The surface this binder covers has two textures. One part is a helix, with leucine, tyrosine and alanine side chains bordered by acidic residues. The other is a short, polar strand and the loop leading into it. Both belong to the target, a HicB family antitoxin from a type II toxin-antitoxin system.

The target sequence: MRKFTVVVEKGEQEYIGYVIELPGCHTQGLTVDELMANIKEAIELYLEAVGGDVAPVEIVDVRTVEV

The starting design, a 94-residue minibinder: MSFEEKALKYVDKMEKVGKKADTPESEKLYKIALAVRKRIAKSFENVRKLDHLEITIRSILDLLKGDSVFKEFYEYFEKFIEVANERKKKLAAQ

Computed backbone of the complex, before any changes:
């Protein structure tokens, strides 16, 4: 089972999801549940079209910082 | 002709362009066309699904710019999007 990391941002009228391991791969949804369903489809479509041609991204950590 | 039938005509052209060149690069475009065809019926149900389809396909097409047949493929994709936009206008009016 292949896992992907999704960063979810809240936009003005929708949630936007970005797939860290797949550069450029993103989509949106009205709710987080809809977004996650759409992201799954976006990942599937991305892999169907380009497969693993994009260099793999190794995620070591995800952190926040105050400024 | 229904919005789906009009859209399918342009997807047919996208598939033909992707398959004609018979290169590794054009094969990815062909696979994109197949992915669009598979999702037309469900995507044309509402505006949000059409928006999702467009965003997803454009994000992948940005990775493929520069392929020998990309320009011709992209022209048909834009025609497909024009049909999708007309469908969205009709859905929004309901």
């Amino acid at each position: 089972m292949r896992k992907f990391t999704v960063v979810v941002e809240k936009g003005e009228q929708e949630y936007i999801g970005y797939v860290i391991e797949l550069p450029g791969c993103h989509t949106q949804g009205l709710t987080v549940d809809e977004l996650m369903a759409n992201i799954k489809e976006a990942i599937e479509l991305y892999l169907e079209a380009v497969g693993g041609d994009v260099a793999p991204v190794e995620i070591v950590d995800v952190r926040t910082v105050e400024v | 002709m229904s919005f789906e039938e009009k859209a399918l005509k342009y997807v047919d052209k996208m598939e033909k362009v992707g398959k004609k060149a018979d290169t590794p690069e054009s094969e990815k475009l062909y696979k994109i066309a197949l992915a669009v065809r598979k999702r037309i019926a469900k995507s044309f149900e509402n505006v949000r699904k059409l928006d999702h389809l467009e965003i997803t396909i454009r994000s992948i097409l940005d990775l493929l710019k520069g392929d020998s047949v990309f320009k011709e493929f992209y022209e048909y994709f834009e025609k497909f999007i024009e049909v999708a936009n007309e469908r969205k206008k009709k859905l929004a009016a309901q």

All structures and binding outcomes here come from computation, not measurement. The binder meets the target with its second and third helices, and each mutant is built on the running best, initially the starting design.

The first mutant pairs A35F with I55H, and the prediction is weaker binding. On helix 2, F35 keeps alanine's contact with target L45 and adds E41. On helix 3, I55 lies along the target's H26, T27 and Q28, whereas histidine hydrogen-bonds to H26 and Q28 but lets go of T27. Either mutation could be responsible, and neither is kept.

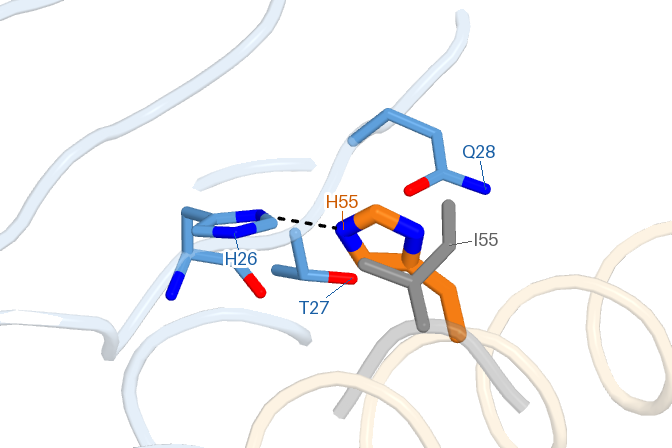
I55H beside target H26, T27 and Q28, with the old side chain gray, the new one orange and target residues blue. Each close-up shows one of several predicted models, with close polar atoms joined by dashes; the discussion ignores those that don't recur across predictions.

The R39K and R48K substitutions together reduce predicted affinity. Binder R39 forms salt bridges with target E41 and E48, and binder R48 with target E34. The lysines make none of these, which suggests that positive charge is not enough without arginine's reach and broad tip.

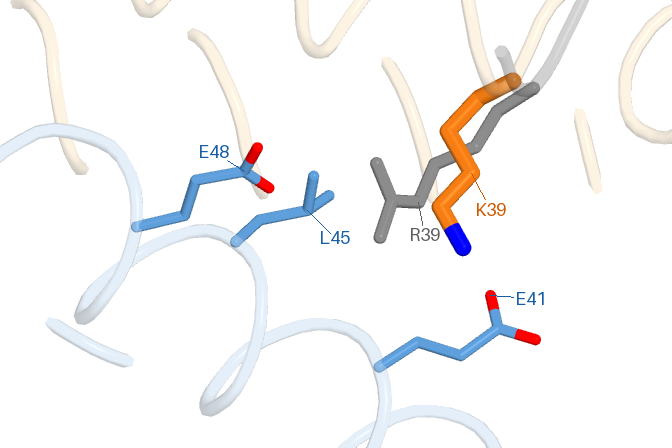
R39K with target E41, L45 and E48.

Against the running best, I57Y is predicted to make a poorer binder. Tyrosine rests on target L45 just as isoleucine does, while binder K28 slips off target V50. The contacts explain little, though the ring may be an awkward fit.

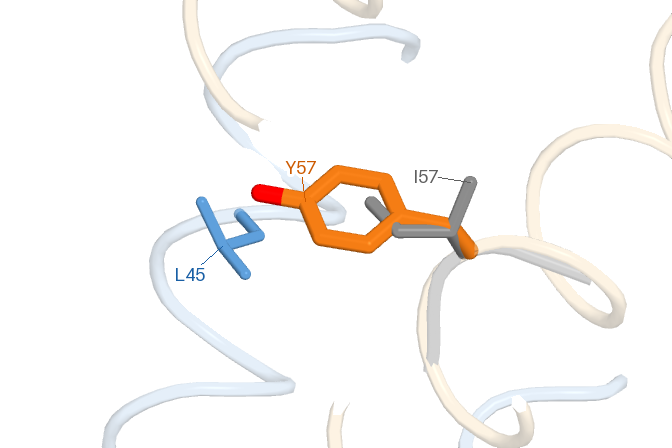
I57Y next to target L45.

Introducing I32N leaves the expected affinity about where it is. Isoleucine sits against target A49 and asparagine only grazes it, but binder I60 picks up A49, perhaps compensating. The starting design remains the running best.

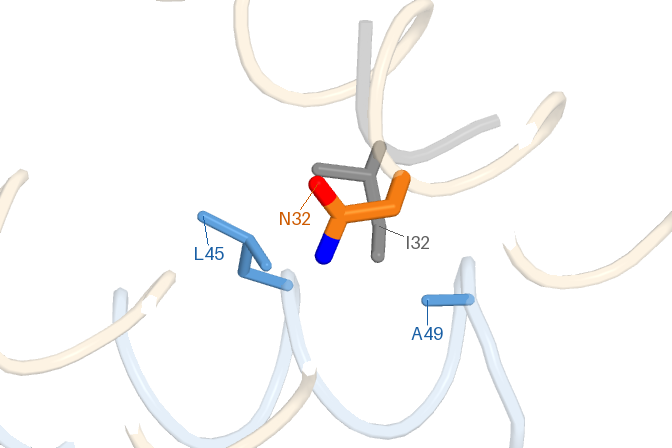
I32N with target L45 and A49.

Next comes H52Y with S59T, a predicted step backward. Binder H52 hydrogen-bonds to target T27 and E41, linking strand and helix, while the larger tyrosine bonds to E34 instead. T59 settles against target G24, which serine only brushes, and binder K28 loses its salt bridge to target D53. The broken link is a plausible cause, though the pairing leaves that open.

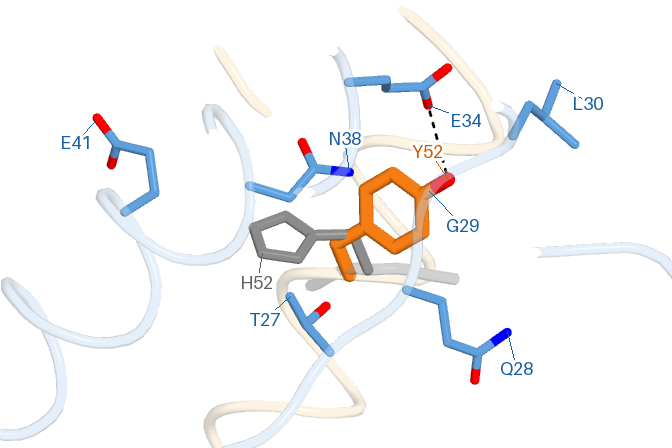
H52Y among target T27, Q28, E34, N38 and E41.

Placing R39P and I55N in the binding region strongly disfavors modelled binding. The mutations remove the arginine that pairs with target E41 and E48 and the isoleucine that covers the target strand. No reliable bound arrangement emerges, so the new contacts are unknown, but proline may also disrupt helix 2.

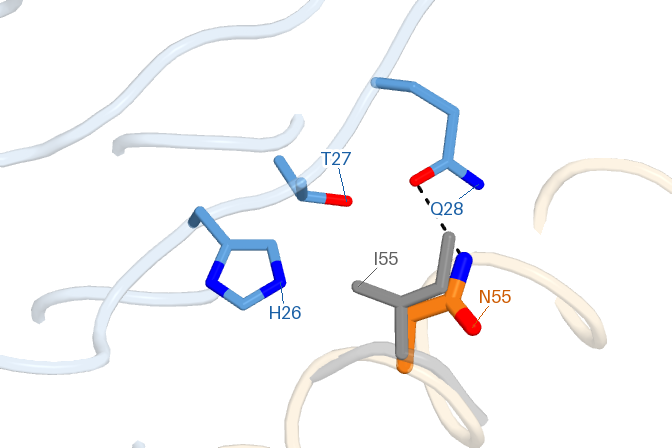
I55N with target H26, T27 and Q28.

For I57R alone, the computed verdict is much weaker binding. Isoleucine leans on target L45, while the arginine mutant cannot be placed on the target with confidence. Taken with I57Y, this suggests that position 57 needs a compact, nonpolar side chain.

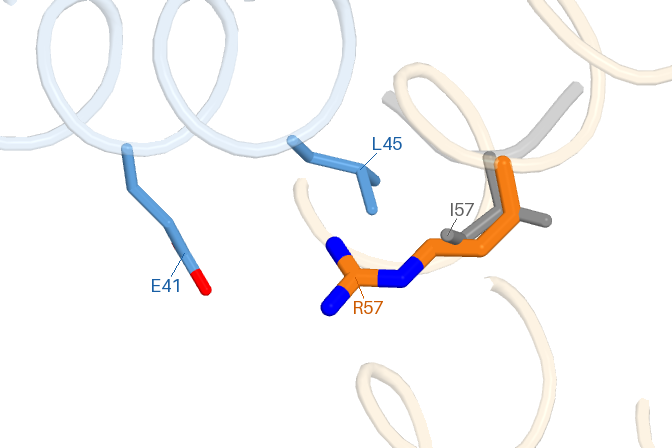
I57R near target E41 and L45.

The K31M substitution is roughly neutral for predicted affinity. Lysine and methionine both merely skim target E48 and A49, so there is probably little to gain or lose in the swap. Binder H52 adds a contact with target E41, but the mutation is not carried forward.

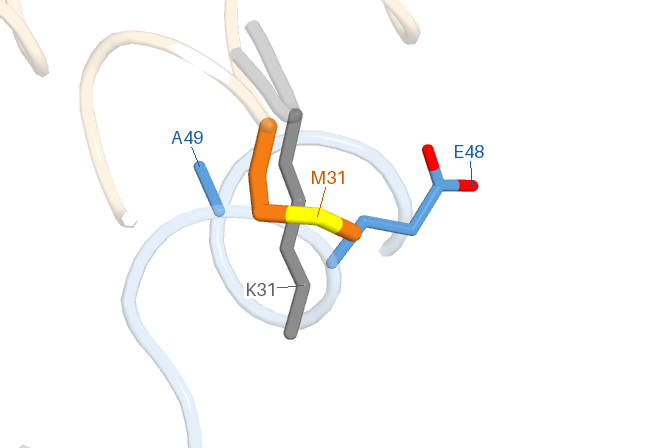
K31M beside target E48 and A49.

Compared with the running best, I32L is predicted to give a far better binder. Leucine touches target A49 as isoleucine does, while binder A35 gains target E48 and binder H52 comes to rest against target E41. Those modest changes do not fully explain so large an effect. Leucine is more at home in a helix than either isoleucine or asparagine, and its shape may help helix 2 settle. This mutant becomes the running best.

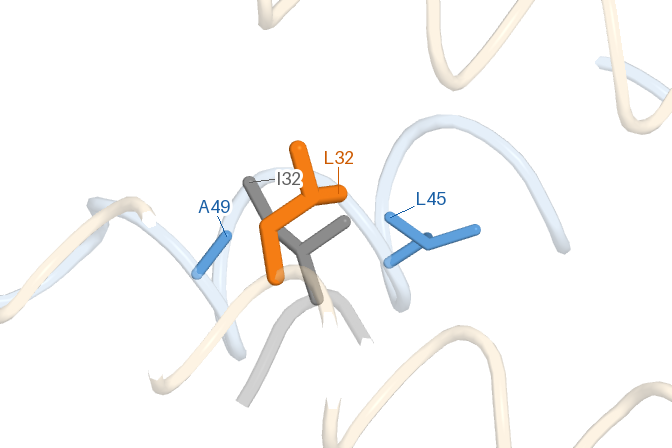
I32L with target L45 and A49.

Bringing in R39Y and I55Y lowers the expected affinity. Y39 still touches target L45 but cannot form arginine's salt bridges to E41 and E48, although binder K42 takes over the one to E41. Y55 keeps isoleucine's contacts on the target strand and adds hydrogen bonds to H26 and Q28. That makes position 39 the likelier source of the loss, without isolating it.

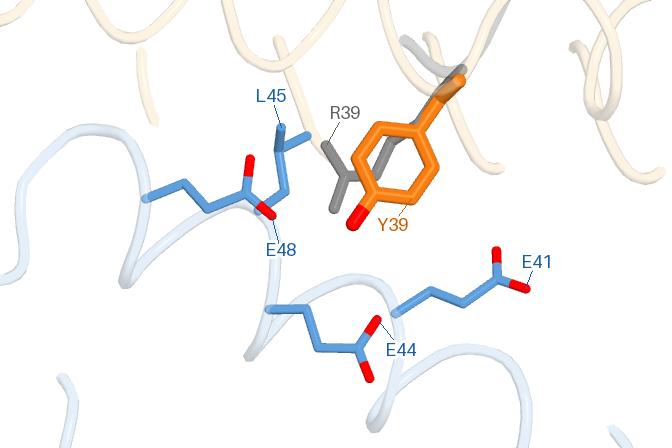
R39Y among target E41, E44, L45 and E48.

K31E with I55Q is computed to be a large regression from the running best. Position 31 touches target A49 before and after, but now brings a negative charge to an acidic surface. Q55 trades isoleucine's snug fit along target H26, T27 and Q28 for a hydrogen bond to H26. Repulsion and lost packing could both contribute.

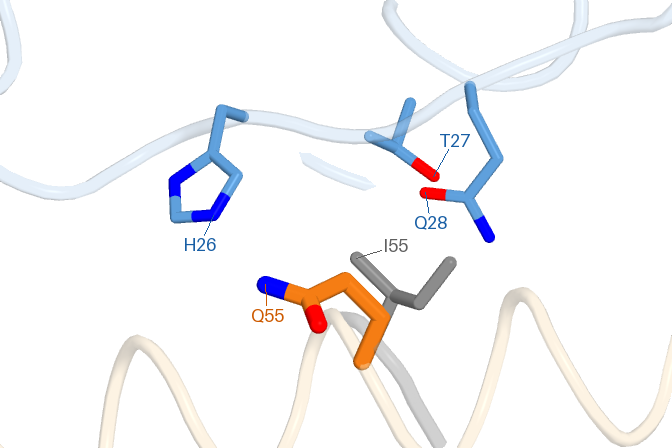
I55Q alongside target H26, T27 and Q28.

At the interface, R39T and S59H together weigh heavily against predicted binding. Threonine cannot replace the arginine's salt bridges to target E41 and E48, and histidine puts a ring where serine hardly reaches target G24, C25 and H26. The modelled complex is too uncertain to show what either new residue does.

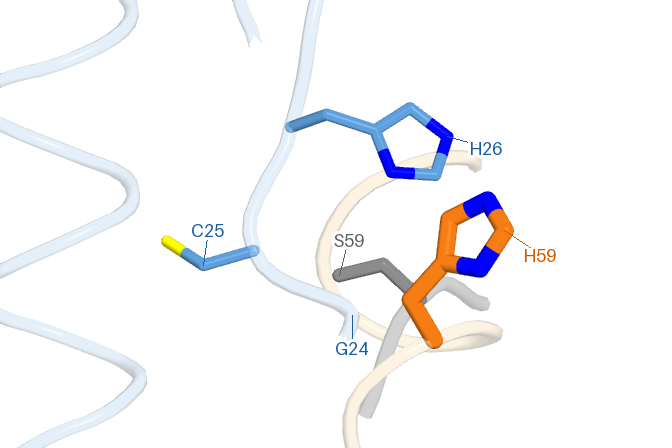
S59H with target G24, C25 and H26.

For L32Q with T56K, the prediction is much weaker binding. Binder L32 contacts target A49, and binder T56 nestles against target A42 and L45. The mutant has no trustworthy bound structure, but a polar glutamine and a long, charged lysine may both be costly to bury against that nonpolar patch.

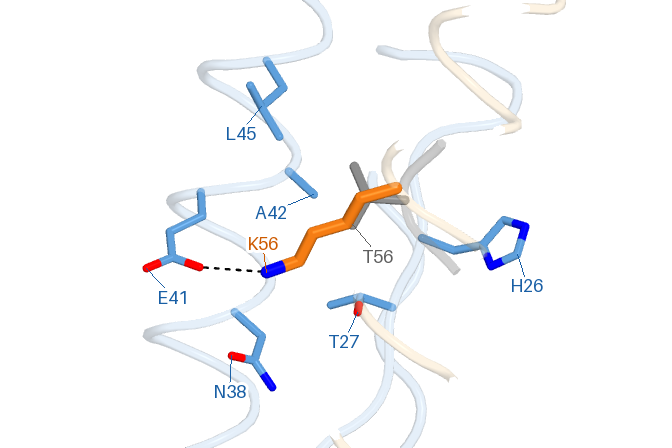
T56K among target T27, N38, E41, A42 and L45.

The A35V and R39V substitutions reduce modelled affinity. V35 touches the same target residues as alanine, L45 and E48. V39 holds on to target L45 but gives up the salt bridges to E41 and E48, and binder I60 loses target L45. Nonpolar contact at position 39 appears to be a poor substitute for charge pairing, though A35V may share the blame.

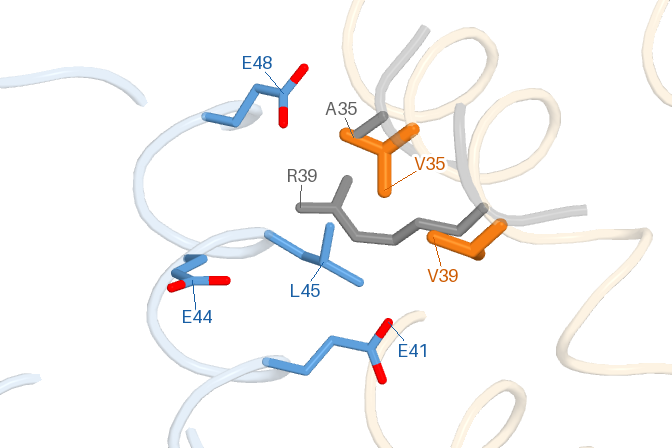
R39V and A35V with target E41, E44, L45 and E48.

Set against the running best, H52N with T56N is predicted to make a better binder. N52 keeps histidine's hydrogen bond to target T27 and adds bonds to E41 and the backbone of N38. N56 stays on target A42 but leaves L45, which binder L32 now reaches. Target E41 also switches its salt bridge from binder R39 to binder R48. A small amide seems well suited to the polar seam between the target's strand and helix, but the credit belongs to the pair. Both mutations join I32L in the running best.

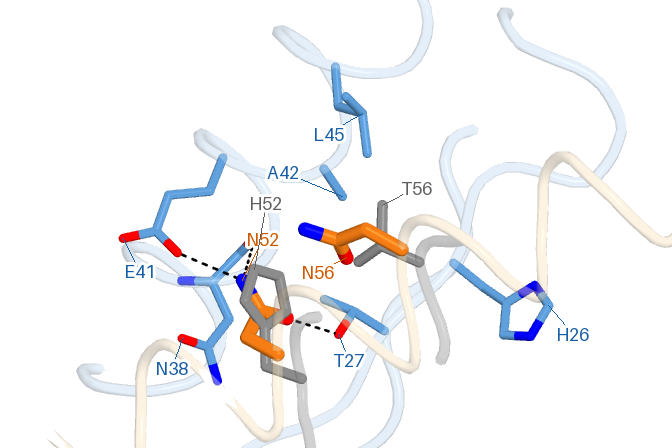
H52N and T56N among target T27, N38, E41, A42 and L45.

Introducing S59N and I60V raises predicted affinity. Where serine makes only glancing contact, N59 lies against target G24 and C25 and hydrogen-bonds to H26, including its backbone. The smaller V60 keeps target Y46 and A49 while releasing L45, and binder R48 moves its salt bridge from target E41 back to E34. The new bonds at the start of the strand are an appealing explanation, although neither mutation is tested alone. Both are kept.

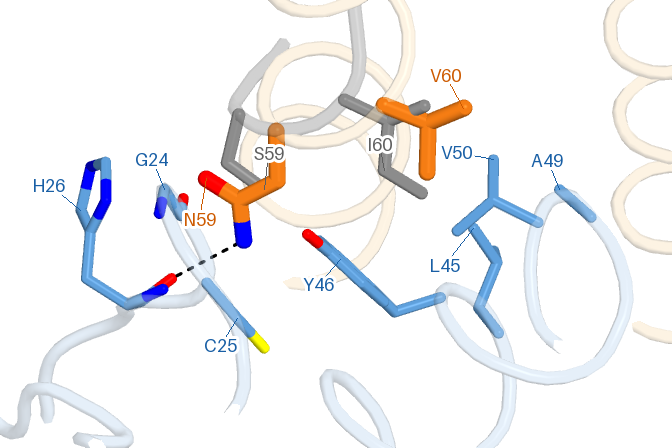
I60V and S59N with target G24, C25, H26, L45, Y46 and A49.

The best design overall therefore carries I32L, H52N, T56N, S59N and I60V. It is predicted to bind far better than the starting design, and its interface is modelled with confidence.

The final sequence: MSFEEKALKYVDKMEKVGKKADTPESEKLYKLALAVRKRIAKSFENVRKLDNLEINIRNVLDLLKGDSVFKEFYEYFEKFIEVANERKKKLAAQ

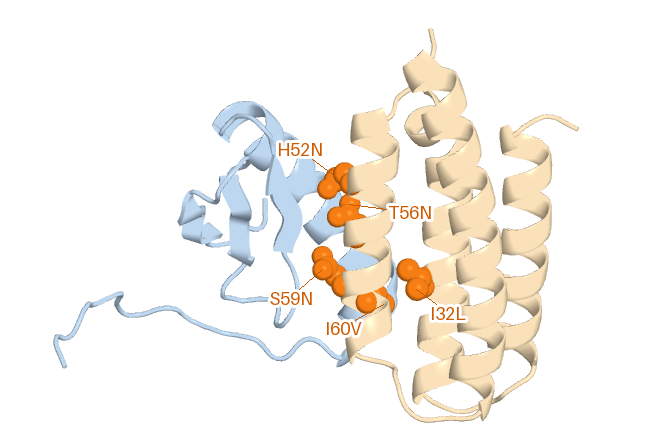
The whole final complex, with the target pale blue, the binder pale orange and the side chains that differ from the start as orange spheres.

So what does this target want? Over its nonpolar patch of L45, Y46 and A49, the predictions favor moderately sized aliphatic side chains: binder L32, V60 and L63, with isoleucine retained at 57. Leucine at 32 has the clearest support, as the only gain traced to a single mutation.

Along the target's strand and the seam beside it, the predictions favor asparagine at binder positions 52, 56 and 59, with N52 and N59 supplying hydrogen bonds and N56 resting on target A42. Among them, position 55 appears best left as isoleucine, covering target T27 and Q28.

Around the acidic rim, the favored design offers positive charge. Binder K28 pairs with target D53, binder K38 and R39 with target E48, and binder R48 with target E14 and E34. Every mutant that replaces binder R39 or I55 fares worse, although each also carries a second mutation. The predictions argue directly against tyrosine or arginine at binder position 57 and, less certainly because they come in pairs, against glutamate at 31, lysine at 56, bulkier rings at 52 or 59, and proline within helix 2.